Nanobody swaps against an antibiotic biosynthesis monooxygenase family protein

The most distinctive residue at this site is an arginine, whose positive charge sits on a helix beside a patch of alanine, leucine and isoleucine. The target is an antibiotic biosynthesis monooxygenase family protein from Tahibacter, possibly just one domain of it, and the binder is a 118-residue nanobody. All structures and outcomes here are computational estimates, and none has been measured.

Target sequence: MSADGEIHITIWEFQVPEEHREAFEKHYGPNGTWAALFRRGEGHLGTSLLRNTDAPGRYFTIDRWQSESHYAAFRQAYATQYQAIDQICEELTAGEHHIGTFIDIQ

Starting nanobody: EVQLQESGGGLVQAGGSLRLSCAASGSTFSDLDFGWYRQAPGKQREVVAVIFSNGFQIYVDSVKGRFTISRDNAKNTVYLQMNSLKPEDTAVYYCNVMDPDEGNSDEWGKGTLVTVSS

Folding the sequences together gives this model.
């Protein structure tokens, strides 16, 4: 819908076994592997990693982009790097779920 | 377009070391990200390590602590130092460029064969 001018937010949910949580947080945290890749994309505004206080092992990532167009351009330009990190990280999680994409209502 | 040439493979006994090289030409090397991949017989090509233009490095868990990816911008060359080699590291090794402006190179070279004997 909105491709320009509105903050684009992607949210993912993860289920992470206890033995993988330390490594998961290193890769998915705001100073981790994913954030390092995302910062290469024009229009990336930040990454948050949230740990559920009531359900250990449930995490959300929240990624903010200046617009949907910026996010789309990033995914196209960095597809191989994205796939490589995804392949490296896939064994850390028991489940991954795309919650959705959102516009930050101003 | 970047052209890539892998070298340095060979036969080595388990526990040994090899250093692979990937010479790049035809583009601005220092702005590019690179990856080493490998393909064992009958298996899909898989990522081994990635080095970003800013020096950040990532490794698949099976090689972490044993392999080191590096780059020499003056020589337009990417390296993979492989230590403590195991028979399961036997594969053809490939490098590839990850160009943010042009996407991935479609061209894979012949690679360089690494055979680790037990």
């Amino acid at each position: 819908m909105s491709a320009d001018g509105e903050i684009h937010i992607t949210i993912w949910e993860f289920q992470v076994p206890e033995e993988h949580r330390e490594a998961f947080e290193k890769h998915y945290g705001p100073n981790g592997t994913w954030a390092a890749l995302f910062r290469r994309g024009e229009g990336h505004l930040g990454t948050s990693l949230l740990r559920n206080t009531d359900a250990p092992g449930r995490y959300f990532t929240i990624d903010r982009w200046q617009s949907e167009s910026h996010y789309a351009a990033f995914r196209q330009a960095y597809a191989t790097q994205y796939q490589a990190i995804d392949q490296i990280c896939e064994e850390l999680t028991a489940g991954e779920h795309h919650i959705g994409t959102f516009i930050d209502i101003q | 377009e970047v052209q890539l040439q892998e070298s340095g493979g060979g036969l080595v006994q388990a526990g040994g070391s090899l250093r692979l090289s990937c010479a790049a030409s035809g583009s601005t090397f220092s702005d590019l990200d690179f990856g080493w991949y490998r393909q064992a017989p009958g298996k899909q090509r898989e990522v081994v390590a990635v080095i970003f233009s800013n020096g950040f490095q990532i490794y698949v868990d099976s090689v972490k602590g044993r392999f080191t990816i590096s780059r020499d911008n003056a020589k337009n060359t990417v390296y993979l130092q492989m230590n403590s080699l195991k028979p399961e590291d036997t594969a053809v090794y490939y490098c590839n460029v990850m160009d943010p402006d042009e996407g991935n190179s479609d061209e894979w070279g012949k690679g360089t064969l690494v055979t680790v004997s037990s």

Numbering runs sequentially along each chain, without an antibody scheme. The arginine is target Arg40, and in the starting model it forms a salt bridge with binder Asp33 in CDR1. CDR2 covers the target's Thr33, Ala36, Leu37, Ile85 and Ile88, while CDR3 reaches Tyr78, Thr80 and Gln81. Every swap is in the binder, and each step is made on the incumbent, the best design so far, and compared with it.

1. D101A replaces a CDR3 aspartate that has no steady contact with the target. Predicted affinity is much higher, and this design becomes the incumbent. Ala101 makes no steady contact either, although binder Phe52 now also touches target Gln81. The contacts hardly explain so large a gain; removing the charge may help the loop settle.

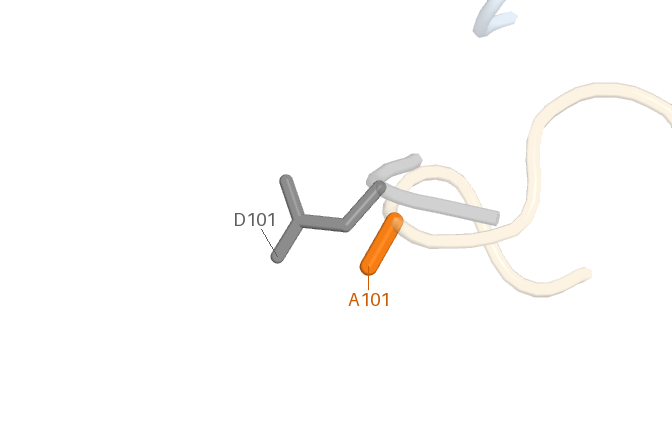
D101A, with no target residue close enough to draw; in the close-ups the old side chain is gray, the new one orange and target residues blue. Dashes in these pictures mark polar contacts in a single prediction; the description keeps to bonds found in a majority of the models.

2. D33F, V50I and I58W come together. Asp33 pairs with target Arg40 and hydrogen-bonds to Gln81, while in CDR2 Val50 grazes Ala84 and Ile58 rests on Thr33 and Ile85. The modelled interaction gets much weaker. The pose changes, putting Phe33 on target Ala36 and Leu37, Ile50 faintly against Thr80 and Ala84, and Trp58 on Ala84, Gln87 and Ile88. The lost salt bridge is one suspect, added bulk another.

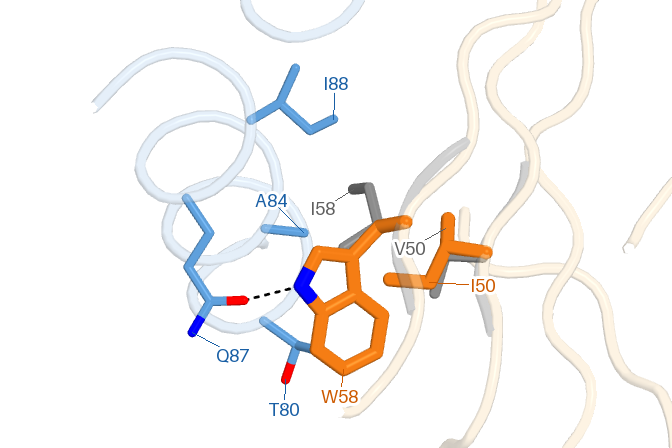
I58W and V50I near target Thr80, Ala84, Gln87 and Ile88, with the old binder laid onto the new pose.

3. F52N and P100V change a CDR2 ring lying against target Leu37, Arg40 and Gln81, and a CDR3 proline resting on Tyr78. The variant is predicted to bind far worse. No reliable pose emerges. Asparagine offers little nonpolar surface and valine lacks proline's backbone constraint, so either could be responsible.

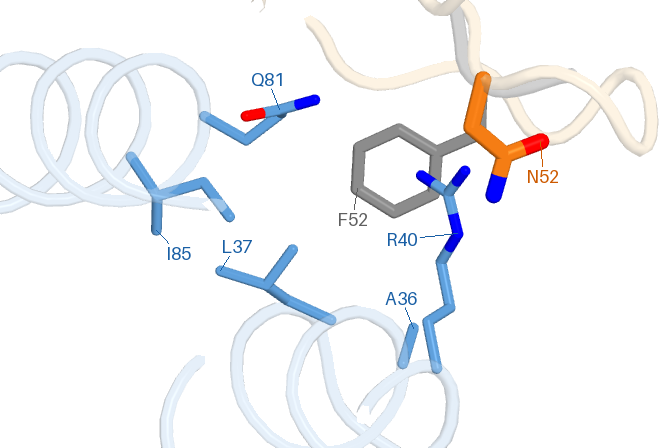
F52N laid onto the incumbent's pose, near target Leu37, Arg40 and Gln81.

4. Next are V50T, Y59R and P100V. Val50 and Tyr59 of CDR2 only brush target Ala84 and Ile88 respectively, while Pro100 sits on Tyr78. This combination is computed to be strongly unfavorable, and its placement is uncertain. Sharing P100V with step 3 casts suspicion on that swap without isolating it.

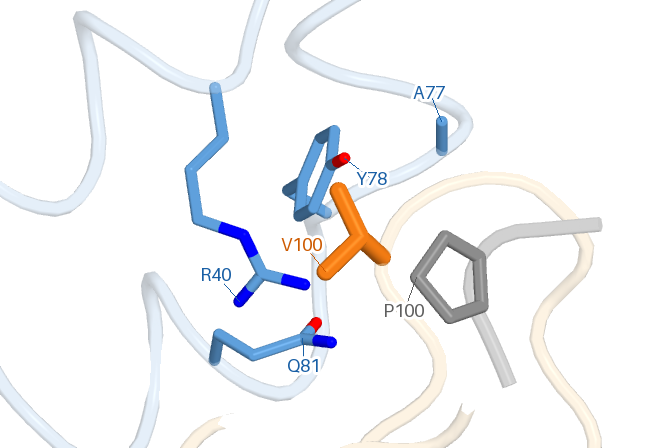
P100V laid onto the incumbent's pose, near target Ala77, Tyr78 and Gln81.

5. F56Y adds a hydroxyl to the CDR2 ring covering target Thr33 and Ala36, and P100L replaces the proline on Tyr78. Predicted affinity is much lower. The nanobody docks differently, with Tyr56 on target His20 and Leu100 on Thr33. Perhaps proline holds CDR3 in the shape the original pose needs.

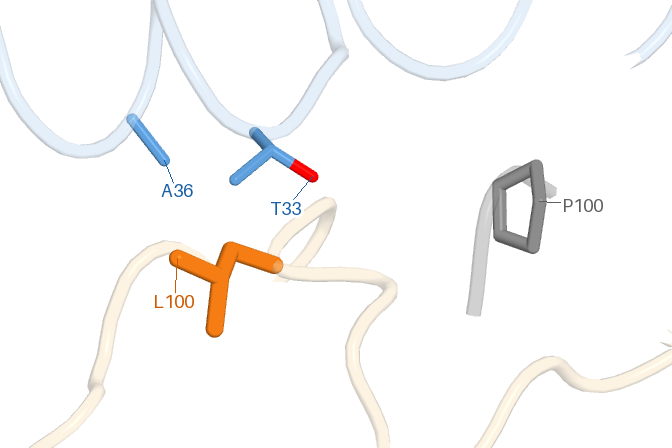
P100L near target Thr33 and Ala36, with the old binder laid onto the new pose.

6. F52L alone changes the ring that contacts target Leu37, Arg40 and Gln81. The model scores below the incumbent. Leu52 keeps only the Leu37 contact, which suggests that being hydrophobic is not enough here: a broad, flat ring can also lie along the arginine and glutamine side chains.

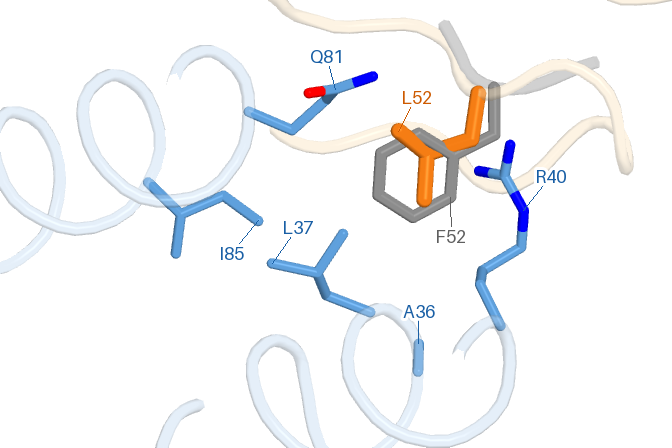
F52L among target Ala36, Leu37, Arg40, Gln81 and Ile85.

7. F52K, I58P and Y59N all fall in CDR2, where Phe52 meets target Leu37, Arg40 and Gln81, Ile58 meets Thr33 and Ile85, and Tyr59 skims Ile88. The modelled interaction is far weaker, with no trustworthy pose. Lysine would bring a positive charge toward Arg40, and proline could distort the binder's strand.

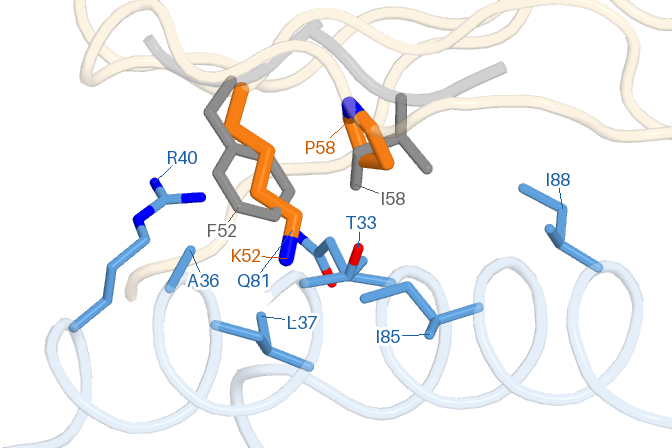
F52K and I58P laid onto the incumbent's pose, near target Thr33, Leu37, Arg40 and Ile85.

8. F56L and Y59R replace the ring on target Thr33 and Ala36 and the tyrosine at the edge of Ile88. The pair is predicted to bind much worse. Leu56 reaches only Thr33, and Arg59 still just grazes Ile88. Binder Phe52 trades Leu37 and Arg40 for Ile85, and framework Val47 loses its backbone hydrogen bond to target Gln87. Either swap may have shifted the neighboring packing.

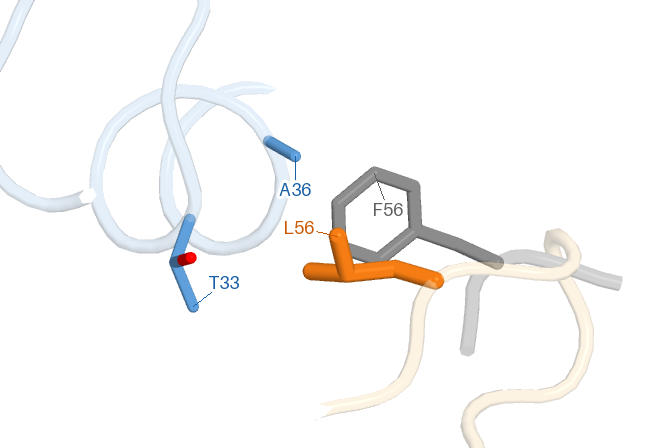
F56L beside target Thr33 and Ala36.

9. N104L swaps a CDR3 asparagine that hydrogen-bonds to both the backbone and the side chain of target Thr80. Predicted affinity is far lower, and the model finds no dependable pose. Leucine's side chain cannot make those bonds, and its branched bulk may fit poorly so close to the helix.

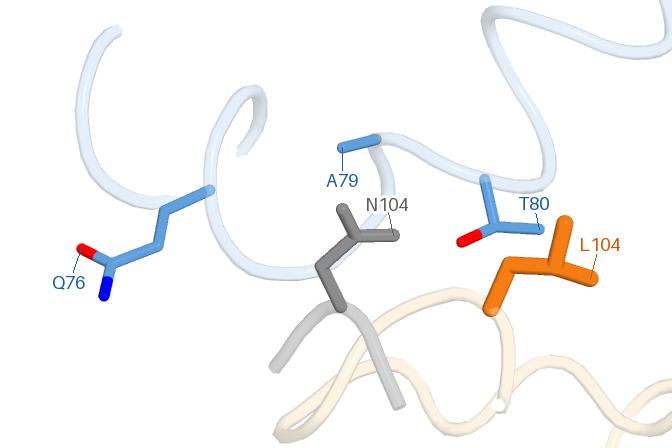
N104L laid onto the incumbent's pose, near target Gln76, Ala79 and Thr80.

10. F52W and F56Y alter two CDR2 rings, the first on target Leu37, Arg40 and Gln81, the second on Thr33 and Ala36. The modelled interaction gets stronger, and both swaps are carried forward. Trp52 spans Ala36, Leu37 and Arg40, while Tyr56 keeps its predecessor's partners. Binder Arg45 and Asn104 gain backbone hydrogen bonds to target Gln87 and Gln76 respectively, though binder Ser53 loses its bond to Arg40. The larger indole plausibly covers the patch better, but the credit belongs to the pair.

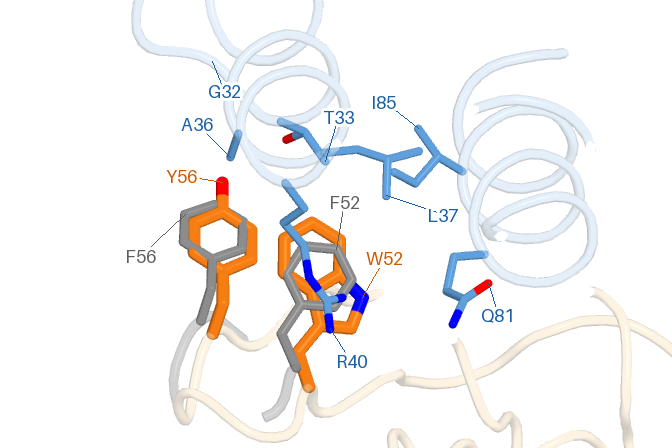
F52W and F56Y near target Thr33, Ala36, Leu37 and Arg40.

11. W52V puts a small branched side chain in place of the indole on target Ala36, Leu37 and Arg40. This is computed to be highly unfavorable, leaving no convincing pose. Valine is probably too short to cover the patch, in line with leucine's reduced reach in step 6.

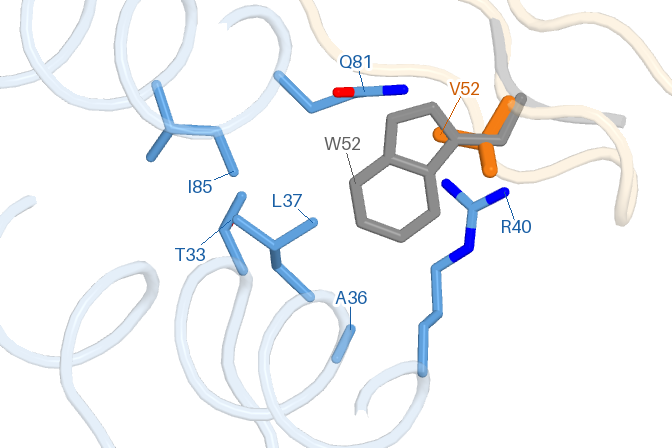
W52V laid onto the incumbent's pose, near target Ala36, Leu37 and Arg40.

12. I58V, N104G and D106T arrive together. Ile58 contacts target Thr33, Ile85 and Ile88; Asn104 hydrogen-bonds to Gln76 and Thr80 and touches Ala79; Asp106, also in CDR3, lightly meets Thr80. Predicted affinity is higher, giving a new incumbent. Val58 keeps Thr33 and Ile88, Gly104 bonds through its backbone to Ala77 and Thr80, and Thr106 packs against Thr80. Binder Trp52 picks up Ile85 and Ser53 regains Arg40, while Arg45 loses Gln87. Glycine may let the loop lie closer to the helix, though no swap is isolated.

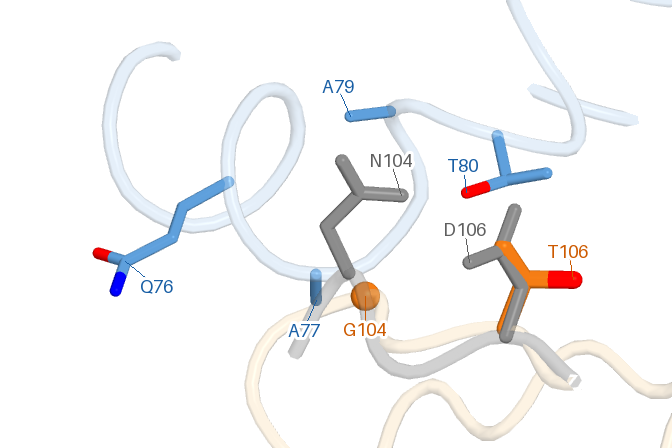
N104G and D106T near target Gln76, Ala77, Ala79 and Thr80.

13. D33Y replaces the aspartate that pairs with target Arg40 and both hydrogen-bonds to and packs against Gln81. The variant is predicted to bind far worse, and it cannot be placed with confidence. This single swap suggests that the spot wants a compact acid, since tyrosine is both neutral and much larger.

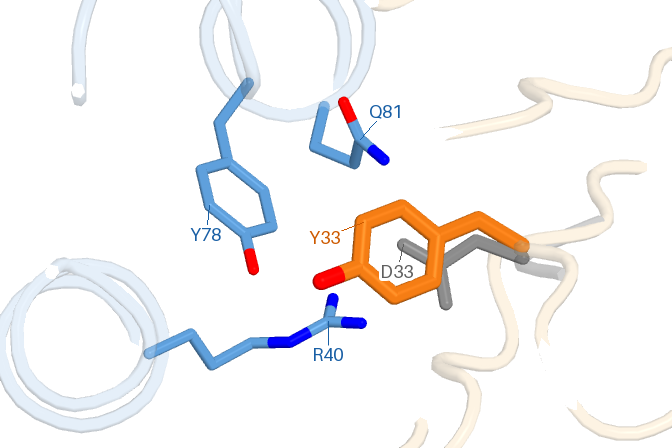
D33Y laid onto the incumbent's pose, near target Arg40, Tyr78 and Gln81.

14. S53R and G104K change the CDR2 serine bonded to target Arg40 and the glycine bonded to Ala77 and Thr80. The modelled interaction gets weaker. Arg53 sits close to the like-charged Arg40, and Lys104 has no steady partner. Binder Trp52 leaves Ala36, Leu37 and Arg40 and picks up Gln81, while Val58 gains Ile85. Repulsion and the lost backbone bonds could both contribute.

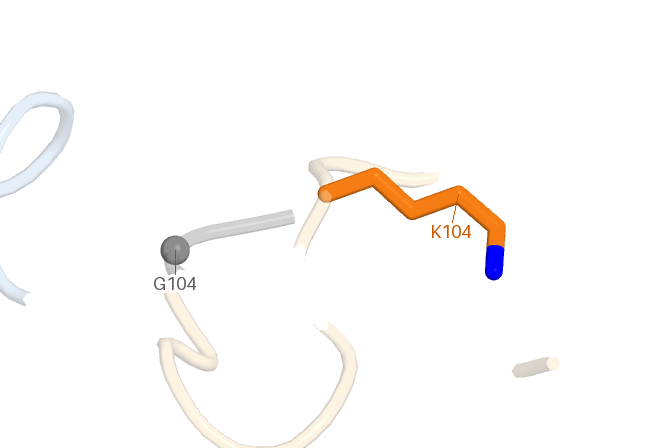
G104K, with the old binder laid onto the new pose and no target residue close enough to draw.

15. Y56H exchanges the ring on target Thr33 and Ala36 for a smaller one. Predicted affinity is about the same, so Tyr56 stays. His56 touches only Ala36, while binder Trp52 trades Ala36 for Gln81 and Val58 adds Ile85. The position seems to tolerate some variation, perhaps because its neighbors adjust.

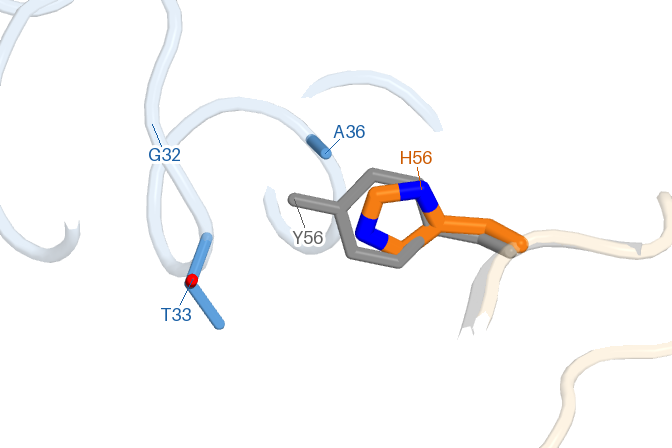
Y56H beside target Gly32, Thr33 and Ala36.

16. P100Y alone replaces the proline resting on target Tyr78. The model scores far below the incumbent. Tyr100 still touches Tyr78, but binder Ser53 loses its hydrogen bond to Arg40 and Gly104 loses its bond to Thr80. Keeping the contact is apparently not enough; proline's compact, rigid shape probably matters, which also fits steps 3 to 5.

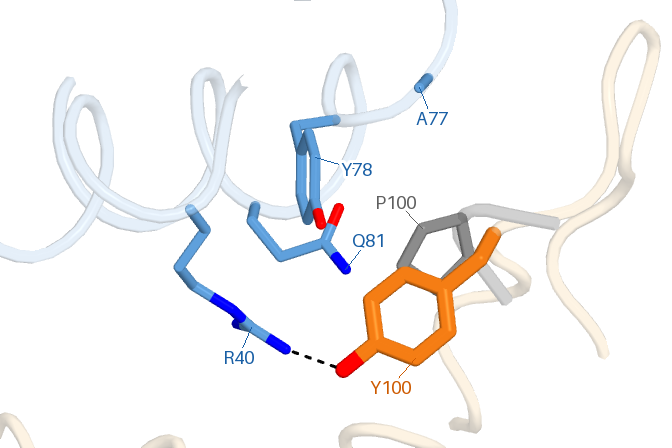
P100Y near target Arg40, Ala77, Tyr78 and Gln81.

17. D33T, Y59D and G104R alter the partner of target Arg40 and Gln81, the tyrosine brushing Ile88, and the glycine against Ala77 and Thr80. The combination is computed to be very unfavorable and yields no reliable pose. Threonine cannot form the salt bridge, and arginine may crowd CDR3 off the helix.

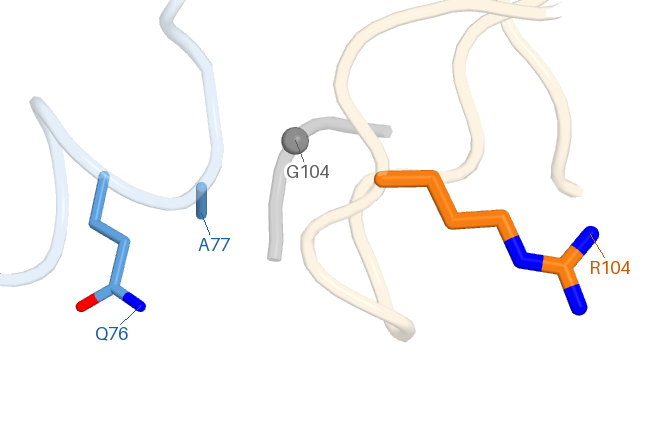
G104R laid onto the incumbent's pose, near target Gln76 and Ala77.

18. Y56R, M98D and A101L involve the ring on target Thr33 and Ala36, a CDR3 methionine lying on Thr80 and Gln81, and an alanine with no steady contact. Predicted affinity is lower. Arg56 retains only Ala36, Asp98 keeps both partners and hydrogen-bonds to them, and Leu101 finds no steady partner. Binder Thr106 gains a bond to Thr80 as Gly104 loses one. The new bonds may not repay the cost of partly burying a charge, although the other swaps could be responsible.

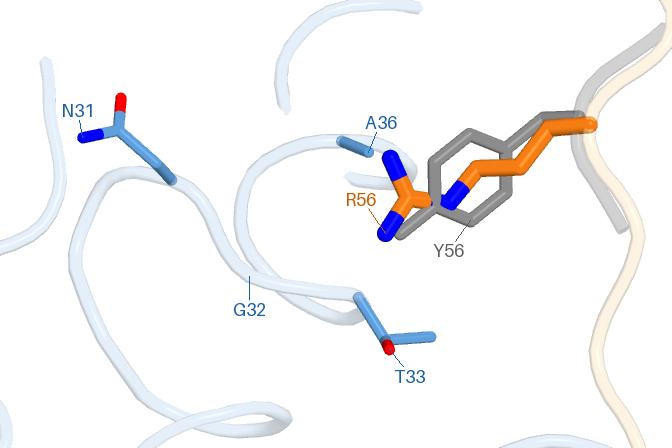
Y56R near target Asn31, Gly32, Thr33 and Ala36.

19. D33H, S53K and G104R replace both polar partners of target Arg40, along with the glycine bonded to Ala77 and Thr80. The modelled interaction gets far weaker, and no credible pose remains. Removing the acid while adding a lysine probably makes the surface hostile to Arg40, and the arginine at binder position 104 may add crowding.

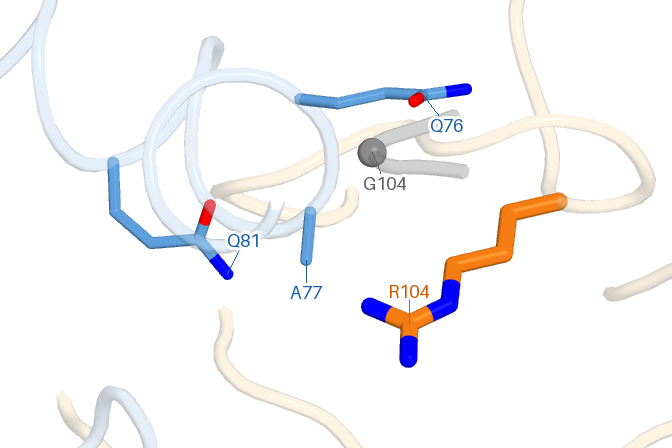
G104R laid onto the incumbent's pose, near target Gln76, Ala77 and Gln81.

The best design overall comes from step 12 and carries F52W, F56Y, I58V, D101A, N104G and D106T. It is predicted to bind far better than the starting nanobody, and its interface is modelled with confidence.

Final nanobody: EVQLQESGGGLVQAGGSLRLSCAASGSTFSDLDFGWYRQAPGKQREVVAVIWSNGYQVYVDSVKGRFTISRDNAKNTVYLQMNSLKPEDTAVYYCNVMDPAEGGSTEWGKGTLVTVSS

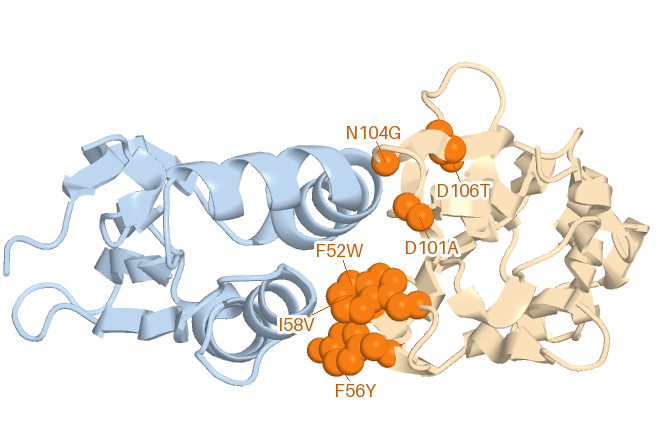
The whole final complex, with the target pale blue, the binder pale orange and side chains that differ from the start as orange spheres.

Around target Arg40, the predictions favor a compact acid at binder position 33, a small hydrogen-bonding serine at 53 and a large aromatic at 52, where tryptophan also covers Ala36, Leu37 and Ile85. They favor a ring at 56, with tyrosine and histidine about equal, and a modest aliphatic at 58 against Thr33 and Ile88. In CDR3 they favor proline at 100 on target Tyr78 and alanine over aspartate at 101. Met98, Gly104 and Thr106 gather around target Thr80, though the evidence for each comes from combined swaps. Framework Val47 holds target Gln87 and Ile88, and binder Asp61 remains near the like-charged Glu91, but neither position is tested.

The predictions argue against giving up Asp33 or Pro100, shrinking residue 52 or putting a bulky side chain at 104. With less certainty, since those swaps never come alone, they also argue against bringing positive charge up to target Arg40.